The target was the CheY-like receiver, AAA-type ATPase, and DNA-binding domain containing response regulator from Desulfocurvibacter africanus, possibly just one domain of it.

Target sequence: MKPSIPWRILVTDRNPRVRRLLCRELEREGFRVLSASGWSEIARAMDNGVDCVVMDLNLPSQAGQDGAVLLEQLKRNSPDVPVVVHAFSSEEALEAGTLRLASAVVEKSGNTEDLKAAVRRVLAHGSGGRKA

Starting nanobody, numbered sequentially along the chain: EVQLVESGGGLVQTGGSLRLSCTASGSLSNIKLAGWYRQVPGTQYELVAGITSSGKTAYEDSVKGRFTISRDNAKNTLYLQMNSLKPEDTGMYYCAGGYGGKLLDSWGQGTQVTVSS

The predicted pose of the binder on its target:
Amino acid sequence: MKPSIPWRILVTDRNPRVRRLLCRELEREGFRVLSASGWSEIARAMDNGVDCVVMDLNLPSQAGQDGAVLLEQLKRNSPDVPVVVHAFSSEEALEAGTLRLASAVVEKSGNTEDLKAAVRRVLAHGSGGRKA
Amino acid sequence: EVQLVESGGGLVQTGGSLRLSCTASGSLSNIKLAGWYRQVPGTQYELVAGITSSGKTAYEDSVKGRFTISRDNAKNTLYLQMNSLKPEDTGMYYCAGGYGGKLLDSWGQGTQVTVSS
């Protein structure tokens, strides 16, 4: 739909306190925020349309699948939706599957400013330009 | 914000070698995660290699053993050594990284690598 409707951001994190914080902080930026704690909720949200996903690499997956496999499935089904990977460390983020598919990678922190900036950037590039 | 500038691309024959360089606007020591991506126009970006500030590396399977990512903080430069080049390595190569908690969020303008038969 057109820009007069808020961007829809899907936030994932296995920790409900982190999910609540991220939702509040992103809502303050003017986004419409959806949250998910696992694959079934992610799939449901994606079916309803999402403009950006904040992906937790440690999210519980079905049948022992890791976050990289879930990210591959998400990008196969929704290739145009940018994904911001939210990782504990640069080493966690280095996993080849996550780097290949991520539009940005942000380290988890008590300060959400880097995450907010990354989300704004990936949405701006998707609307008017190539990934930098 | 980091600005990244790639160089070293060009035309090379199959089996040849190239070394790509990437310079950062600030100190490379402040970049916790950097990488090289490549793209043939109209296709998805493909990860080539990544490196952390501690020196841990990862490579896409198709380039393992042929490509080496490295960093030299004294020269403020990230490198990609590409050996035994094949026509399928042809593409635009991008250096990527970021400062602080933005581990990987900026890419340069790219440098073209063309591998001829």
């Amino acid at each position: 739909m057109k820009p007069s409707i808020p961007w829809r951001i899907l936030v994932t994190d296995r920790n409900p306190r982190v999910r609540r914080l991220l939702c509040r902080e992103l809502e303050r930026e003017g986004f419409r925020v959806l949250s998910a704690s696992g694959w079934s909720e992610i799939a449901r949200a994606m079916d309803n349309g999402v403009d950006c996903v904040v992906m937790d690499l440690n999210l519980p997956s079905q049948a022992g699948q890791d976050g990289a496999v879930l990210l591959e499935q998400l990008k196969r089904n929704s290739p145009d939706v940018p994904v911001v990977v939210h990782a504990f460390s640069s080493e966690e983020a280095l996993e080849a599957g996550t780097l290949r598919l991520a539009s940005a990678v942000v380290e988890k922190s008590g300060n959400t400013e880097d995450l907010k900036a990354a989300v704004r950037r990936v949405l701006a590039h998707g609307s008017g330009g190539r990934k930098a | 914000e980091v600005q990244l500038v790639e160089s070293g691309g060009g035309l090379v024959q199959t089996g040849g070698s190239l070394r790509l360089s990437c310079t950062a606007s600030g100190s490379l020591s402040n970049i916790k995660l950097a990488g090289w991506y490549r793209q043939v126009p109209g296709t998805q970006y493909e990860l080539v290699a990544g490196i952390t500030s501690s020196g841990k590396t990862a490579y896409e399977d198709s380039v393992k053993g042929r490509f080496t990512i490295s960093r030299d903080n004294a020269k403020n430069t990230l490198y990609l050594q590409m050996n035994s080049l094949k026509p399928e390595d042809t593409g635009m190569y991008y250096c990527a990284g970021g400062y602080g908690g933005k581990l990987l969020d900026s890419w340069g303008q790219g440098t073209q690598v063309t591998v001829s038969s």

Every structure and binding outcome described here was predicted by computation, not measured.

The first candidate, K102->F in the binder's CDR3, was predicted to bind far worse than the starting design. The lysine had rested against target D114, close to the like charge of R121. The ring lay against target A117, A118 and R121 instead, the pose shifted, and binder G101 lost its backbone hydrogen bonds to target E107 and D114. Giving up a positive charge beside D114 probably cost more than the new nonpolar contact returned.

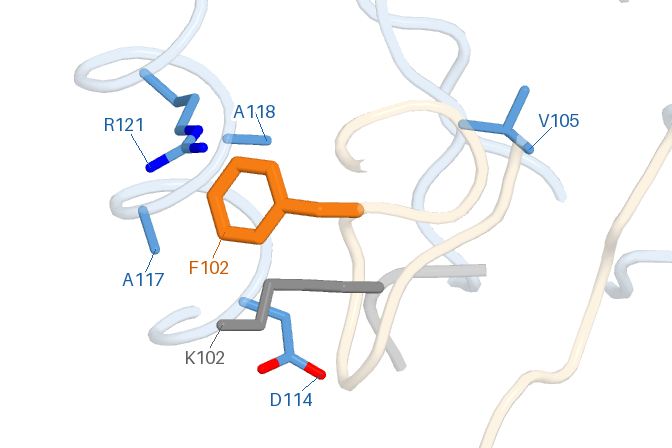
K102->F, with the old side chain in gray, the new one in orange, and target V105, D114, A117, A118 and R121 in blue. Dashes in these pictures mark polar contacts in a single prediction; the discussion ignores those that don't recur across predictions.

K102->R scored above the starting design. Arginine kept the contact with target D114, formed a salt bridge to it and reached A117, so its longer, broader charged group seemed to suit this helix. It became the best design so far.

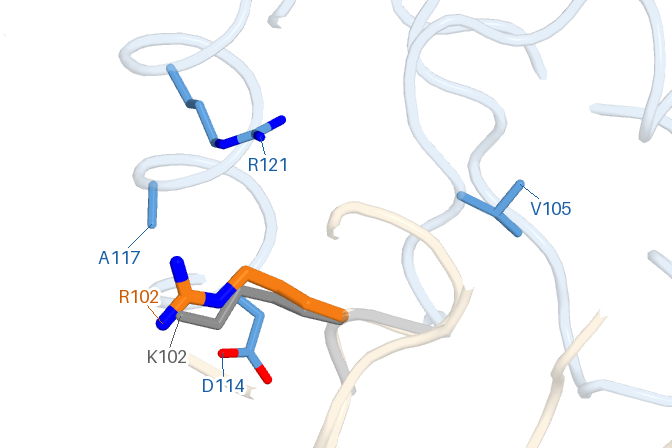
K102->R with target V105, D114, A117 and R121.

With L104->F in CDR3, predicted affinity was lower than for the best design so far. Both residues touched target V105 and made a backbone hydrogen bond with it, and the ring also reached target L99. The contacts did not explain the loss, and leucine stayed.

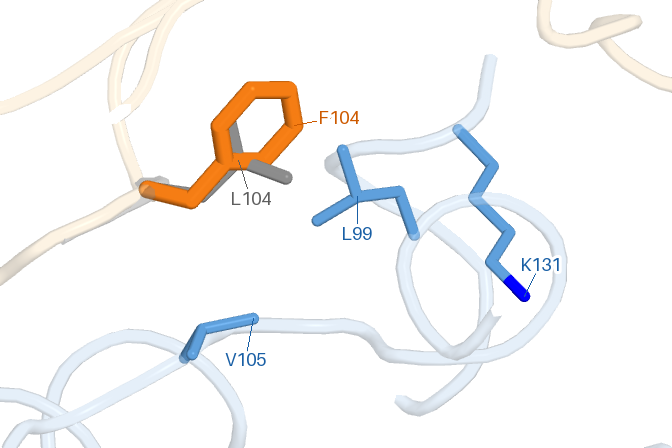
L104->F with target L99, V105 and K131.

K32->S in CDR1 brought a large predicted loss. The lysine had formed a salt bridge with target E107, whereas the short, neutral serine only grazed S90 and E107. Binder L33 and Y37 also lost hold of target L99, suggesting that the charge pair helped seat the wider interface.

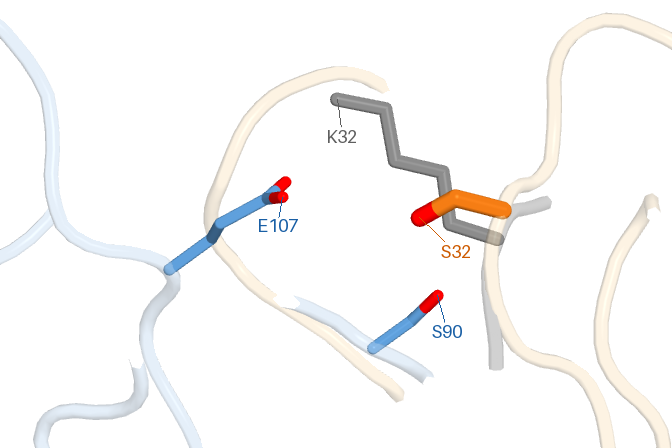
K32->S with target S90 and E107.

K56->N in CDR2 was predicted to bind better. Lysine had only leaned against target E91, while asparagine kept that contact and added a hydrogen bond. A short, well-placed donor apparently served this glutamate better than a flexible positive charge. The replacement joined R102 in the best design so far.

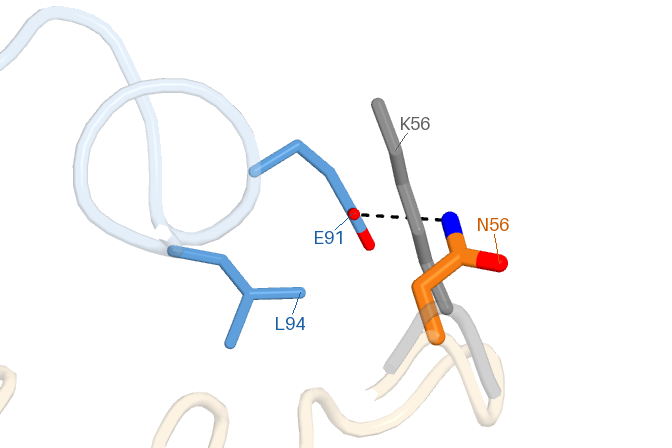
K56->N with target E91 and L94.

G100->D in CDR3 scored about level with the best design so far. Glycine had hardly met target E107, and aspartate only brushed E107 and D114. Binder R102 lost its salt bridge to D114 without an evident penalty, so that particular bond appeared dispensable. Glycine was retained.

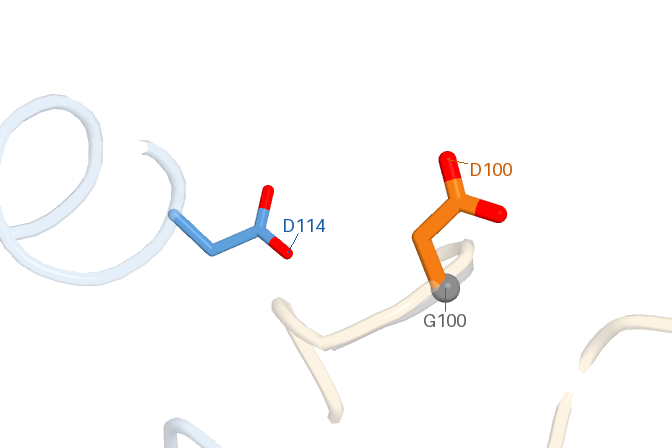
G100->D with target D114.

R102->F scored far below the best design so far. The ring again settled against target A117, A118 and R121, abandoning D114, and the framework's L47 lost contact with target R100. Phenylalanine had now fared poorly against both basic residues, which pointed to a preference for positive charge near D114.

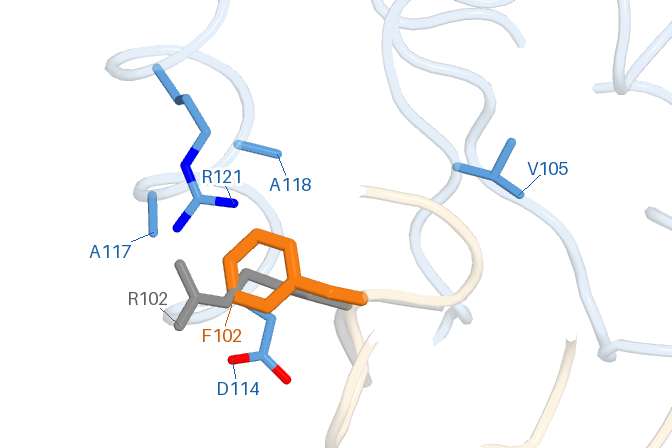
R102->F with target V105, D114, A117, A118 and R121.

S106->K, at the end of CDR3, left predicted affinity essentially unchanged and was not kept. Serine had scarcely reached target R121, while lysine lay against it, bringing like charges together. Binder D105 meanwhile traded a backbone hydrogen bond to R121 for a salt bridge, and these effects may have cancelled.

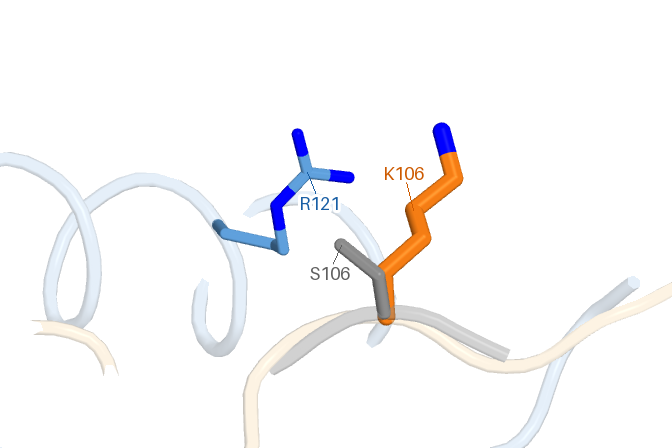
S106->K with target R121.

G101->Y in CDR3 was predicted to bind about as well as the best design so far. Tyrosine preserved the backbone hydrogen bond with target E107, dropped the one to D114, and laid its ring against E107, S109 and D114. There was evidently room for a side chain but no net reward, and glycine remained.

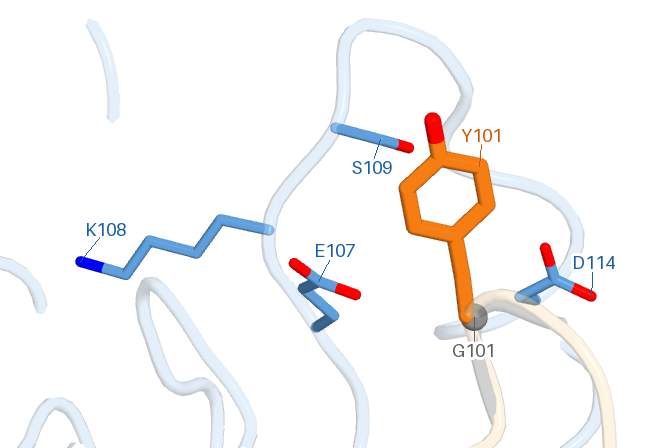
G101->Y with target E107, K108, S109 and D114.

Predicted affinity was far lower with L33->F in CDR1. Leucine had sat against target L99 and V105, whereas the ring touched L94 and L99. Binder N56 lost its hydrogen bond to target E91, and binder L47 parted from target R100. The extra bulk may have disturbed the fit along this hydrophobic patch.

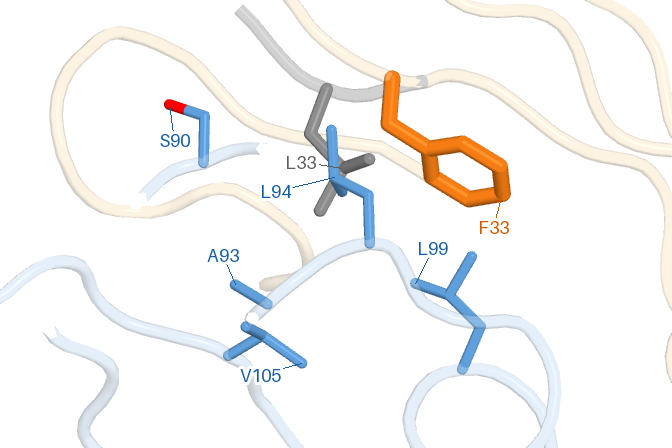
L33->F with target S90, A93, L94, L99 and V105.

L104->F, now in the design carrying N56, gave a large predicted loss. As before, it added target L99 while preserving the contact and backbone bond with V105. This time binder L47 lost target A96 and binder R102 lost its salt bridge. The cause remained unclear, but the ring was disfavored in both backgrounds.

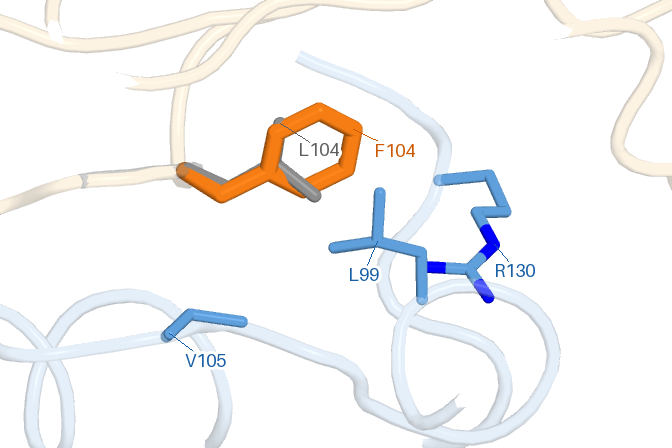
L104->F with target L99, V105 and R130.

L103->V in CDR3 was predicted to bind far worse. Leucine had spanned target S90 and the strand residues V105, V106 and E107, but valine reached only V105. Its own backbone bond survived, yet neighboring binder L104 lost both its bond and its contact with V105. The shorter, beta-branched side chain probably underfilled the site and loosened the pairing of CDR3 with the strand.

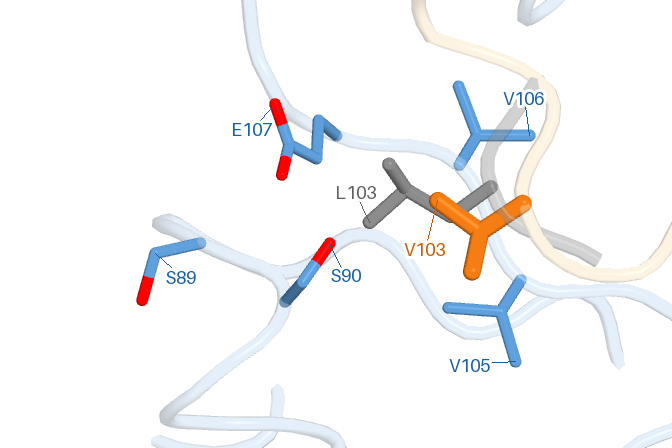
L103->V with target S89, S90, V105, V106 and E107.

D105->A in CDR3 produced a predicted gain. Aspartate had rested against target R121 with a backbone hydrogen bond, while alanine only skimmed K131 and A132 in the target's C-terminal tail. In the binder's framework, Y37 gained contact with target K131 and Y45 a hydrogen bond to target R130, and binder K32 added contact with target E107. Against that, binder R102 lost its salt bridge, L103 its contact with target V106, and L104 its backbone bond to target V105. The smaller residue may have let the tail settle against the framework. This became the best design so far.

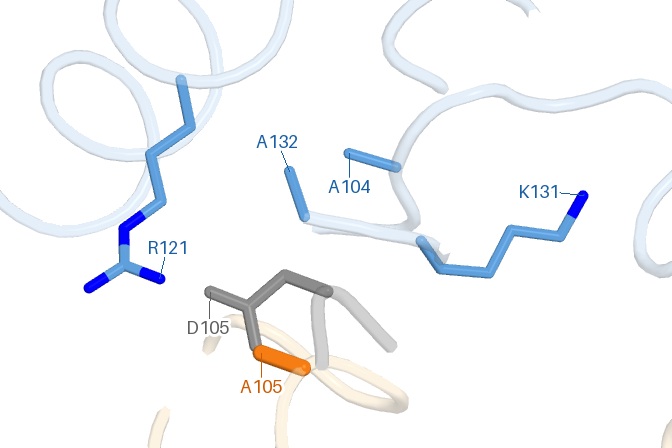
D105->A with target A104, R121, K131 and A132.

The candidate with N56->Q scored far below that design. Glutamine, longer by one methylene, still touched target E91 but hydrogen-bonded to E95 instead. Binder T52 also lost its bond to E91, and binder A58 its contact with E95. Reach seemed to matter, since only asparagine had bonded to E91 from this position.

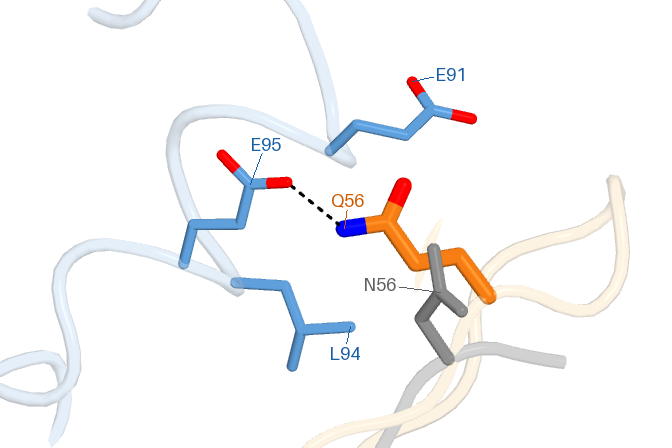
N56->Q with target E91, L94 and E95.

G101->F led to a large predicted loss. Like tyrosine, the ring lay against target E107, S109 and D114, but both of glycine's backbone hydrogen bonds disappeared, including the one with E107 that tyrosine had kept. Binder K32 and Y37 also lost packing against target E107 and K131, respectively. Bulk alone could not explain this, and the missing hydroxyl or the newer A105 background may have contributed.

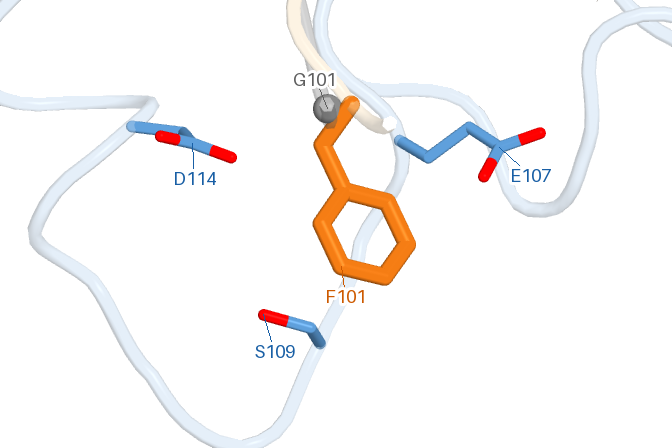
G101->F with target E107, S109 and D114.

For L33->Q, predicted affinity was far lower. In the best design so far, leucine made only light contact with target S90, A93, L94 and L99. With glutamine the complex could not be modelled reliably, so no new contacts could be read. A polar amide plausibly suited this largely nonpolar patch poorly.

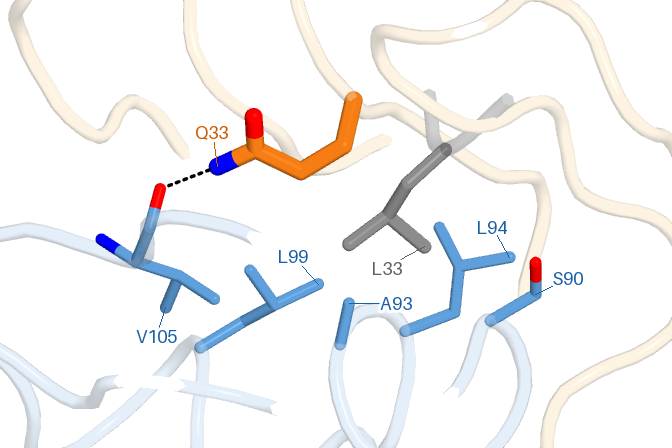
L33->Q with target S90, A93, L94, L99 and V105.

G101->N made no real difference to predicted binding and was not carried forward. Asparagine retained the backbone hydrogen bonds to target E107 and D114 and added side-chain contact with both. Across the replacements at this position, the tolerated ones were those that kept the backbone bond with E107.

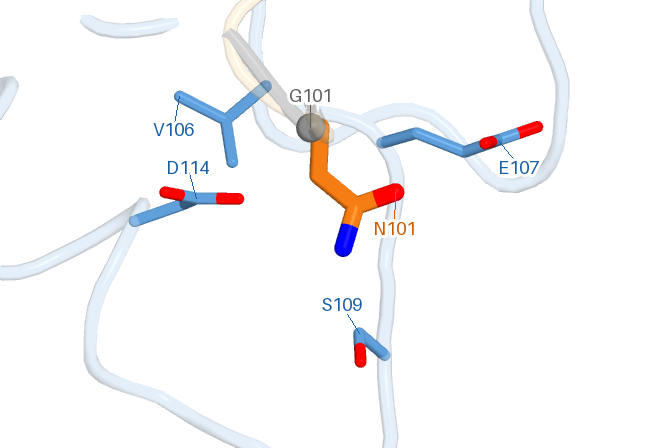
G101->N with target V106, E107, S109 and D114.

The best design overall combined K56->N, K102->R and D105->A. It was predicted to bind far better than the starting nanobody, with a confidently modelled interface.

Final sequence: EVQLVESGGGLVQTGGSLRLSCTASGSLSNIKLAGWYRQVPGTQYELVAGITSSGNTAYEDSVKGRFTISRDNAKNTLYLQMNSLKPEDTGMYYCAGGYGGRLLASWGQGTQVTVSS

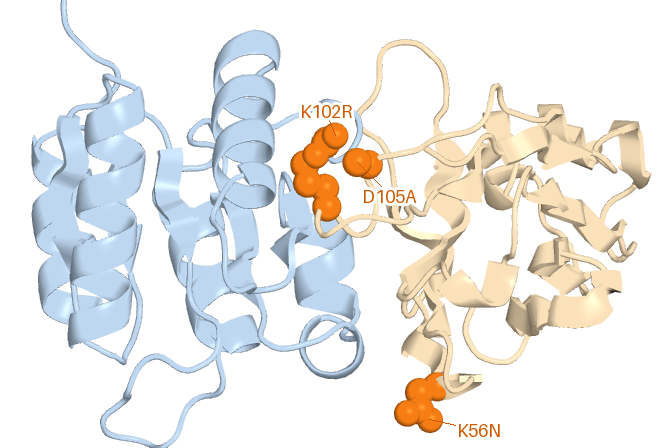
The final complex, with the target in pale blue, the binder in pale orange, and the side chains changed by K56->N, K102->R and D105->A as orange spheres.

Taken together, the predictions favored a binder whose CDR3 paired with the target's V105 to E107 strand through the backbones of positions 101 and 103. Leucine suited 103, and glycine sufficed at 101. Around this core they favored lysine at binder 32 for target E107, and a basic residue at binder 102, preferably arginine, near target D114, even though its salt bridge was absent from the final model. Target E91 was best served by short hydrogen-bond donors, namely binder T52, S54 and N56.

The target's hydrophobic patch around L94 and L99 favored leucine at binder 33, with binder Y37 and L47 engaging L99 and binder E60 pairing with nearby target R100. Alanine was preferred to aspartate at binder 105, in a model where binder Y37, Y45, Y94, L104 and W107 met the target's tail at R130 and K131. The replacements tried at binder 100 and 106 offered no advantage. The predictions argued against phenylalanine at binder 33, 101, 102 or 104, glutamine at 33 or 56, and shortening K32 to serine or L103 to valine.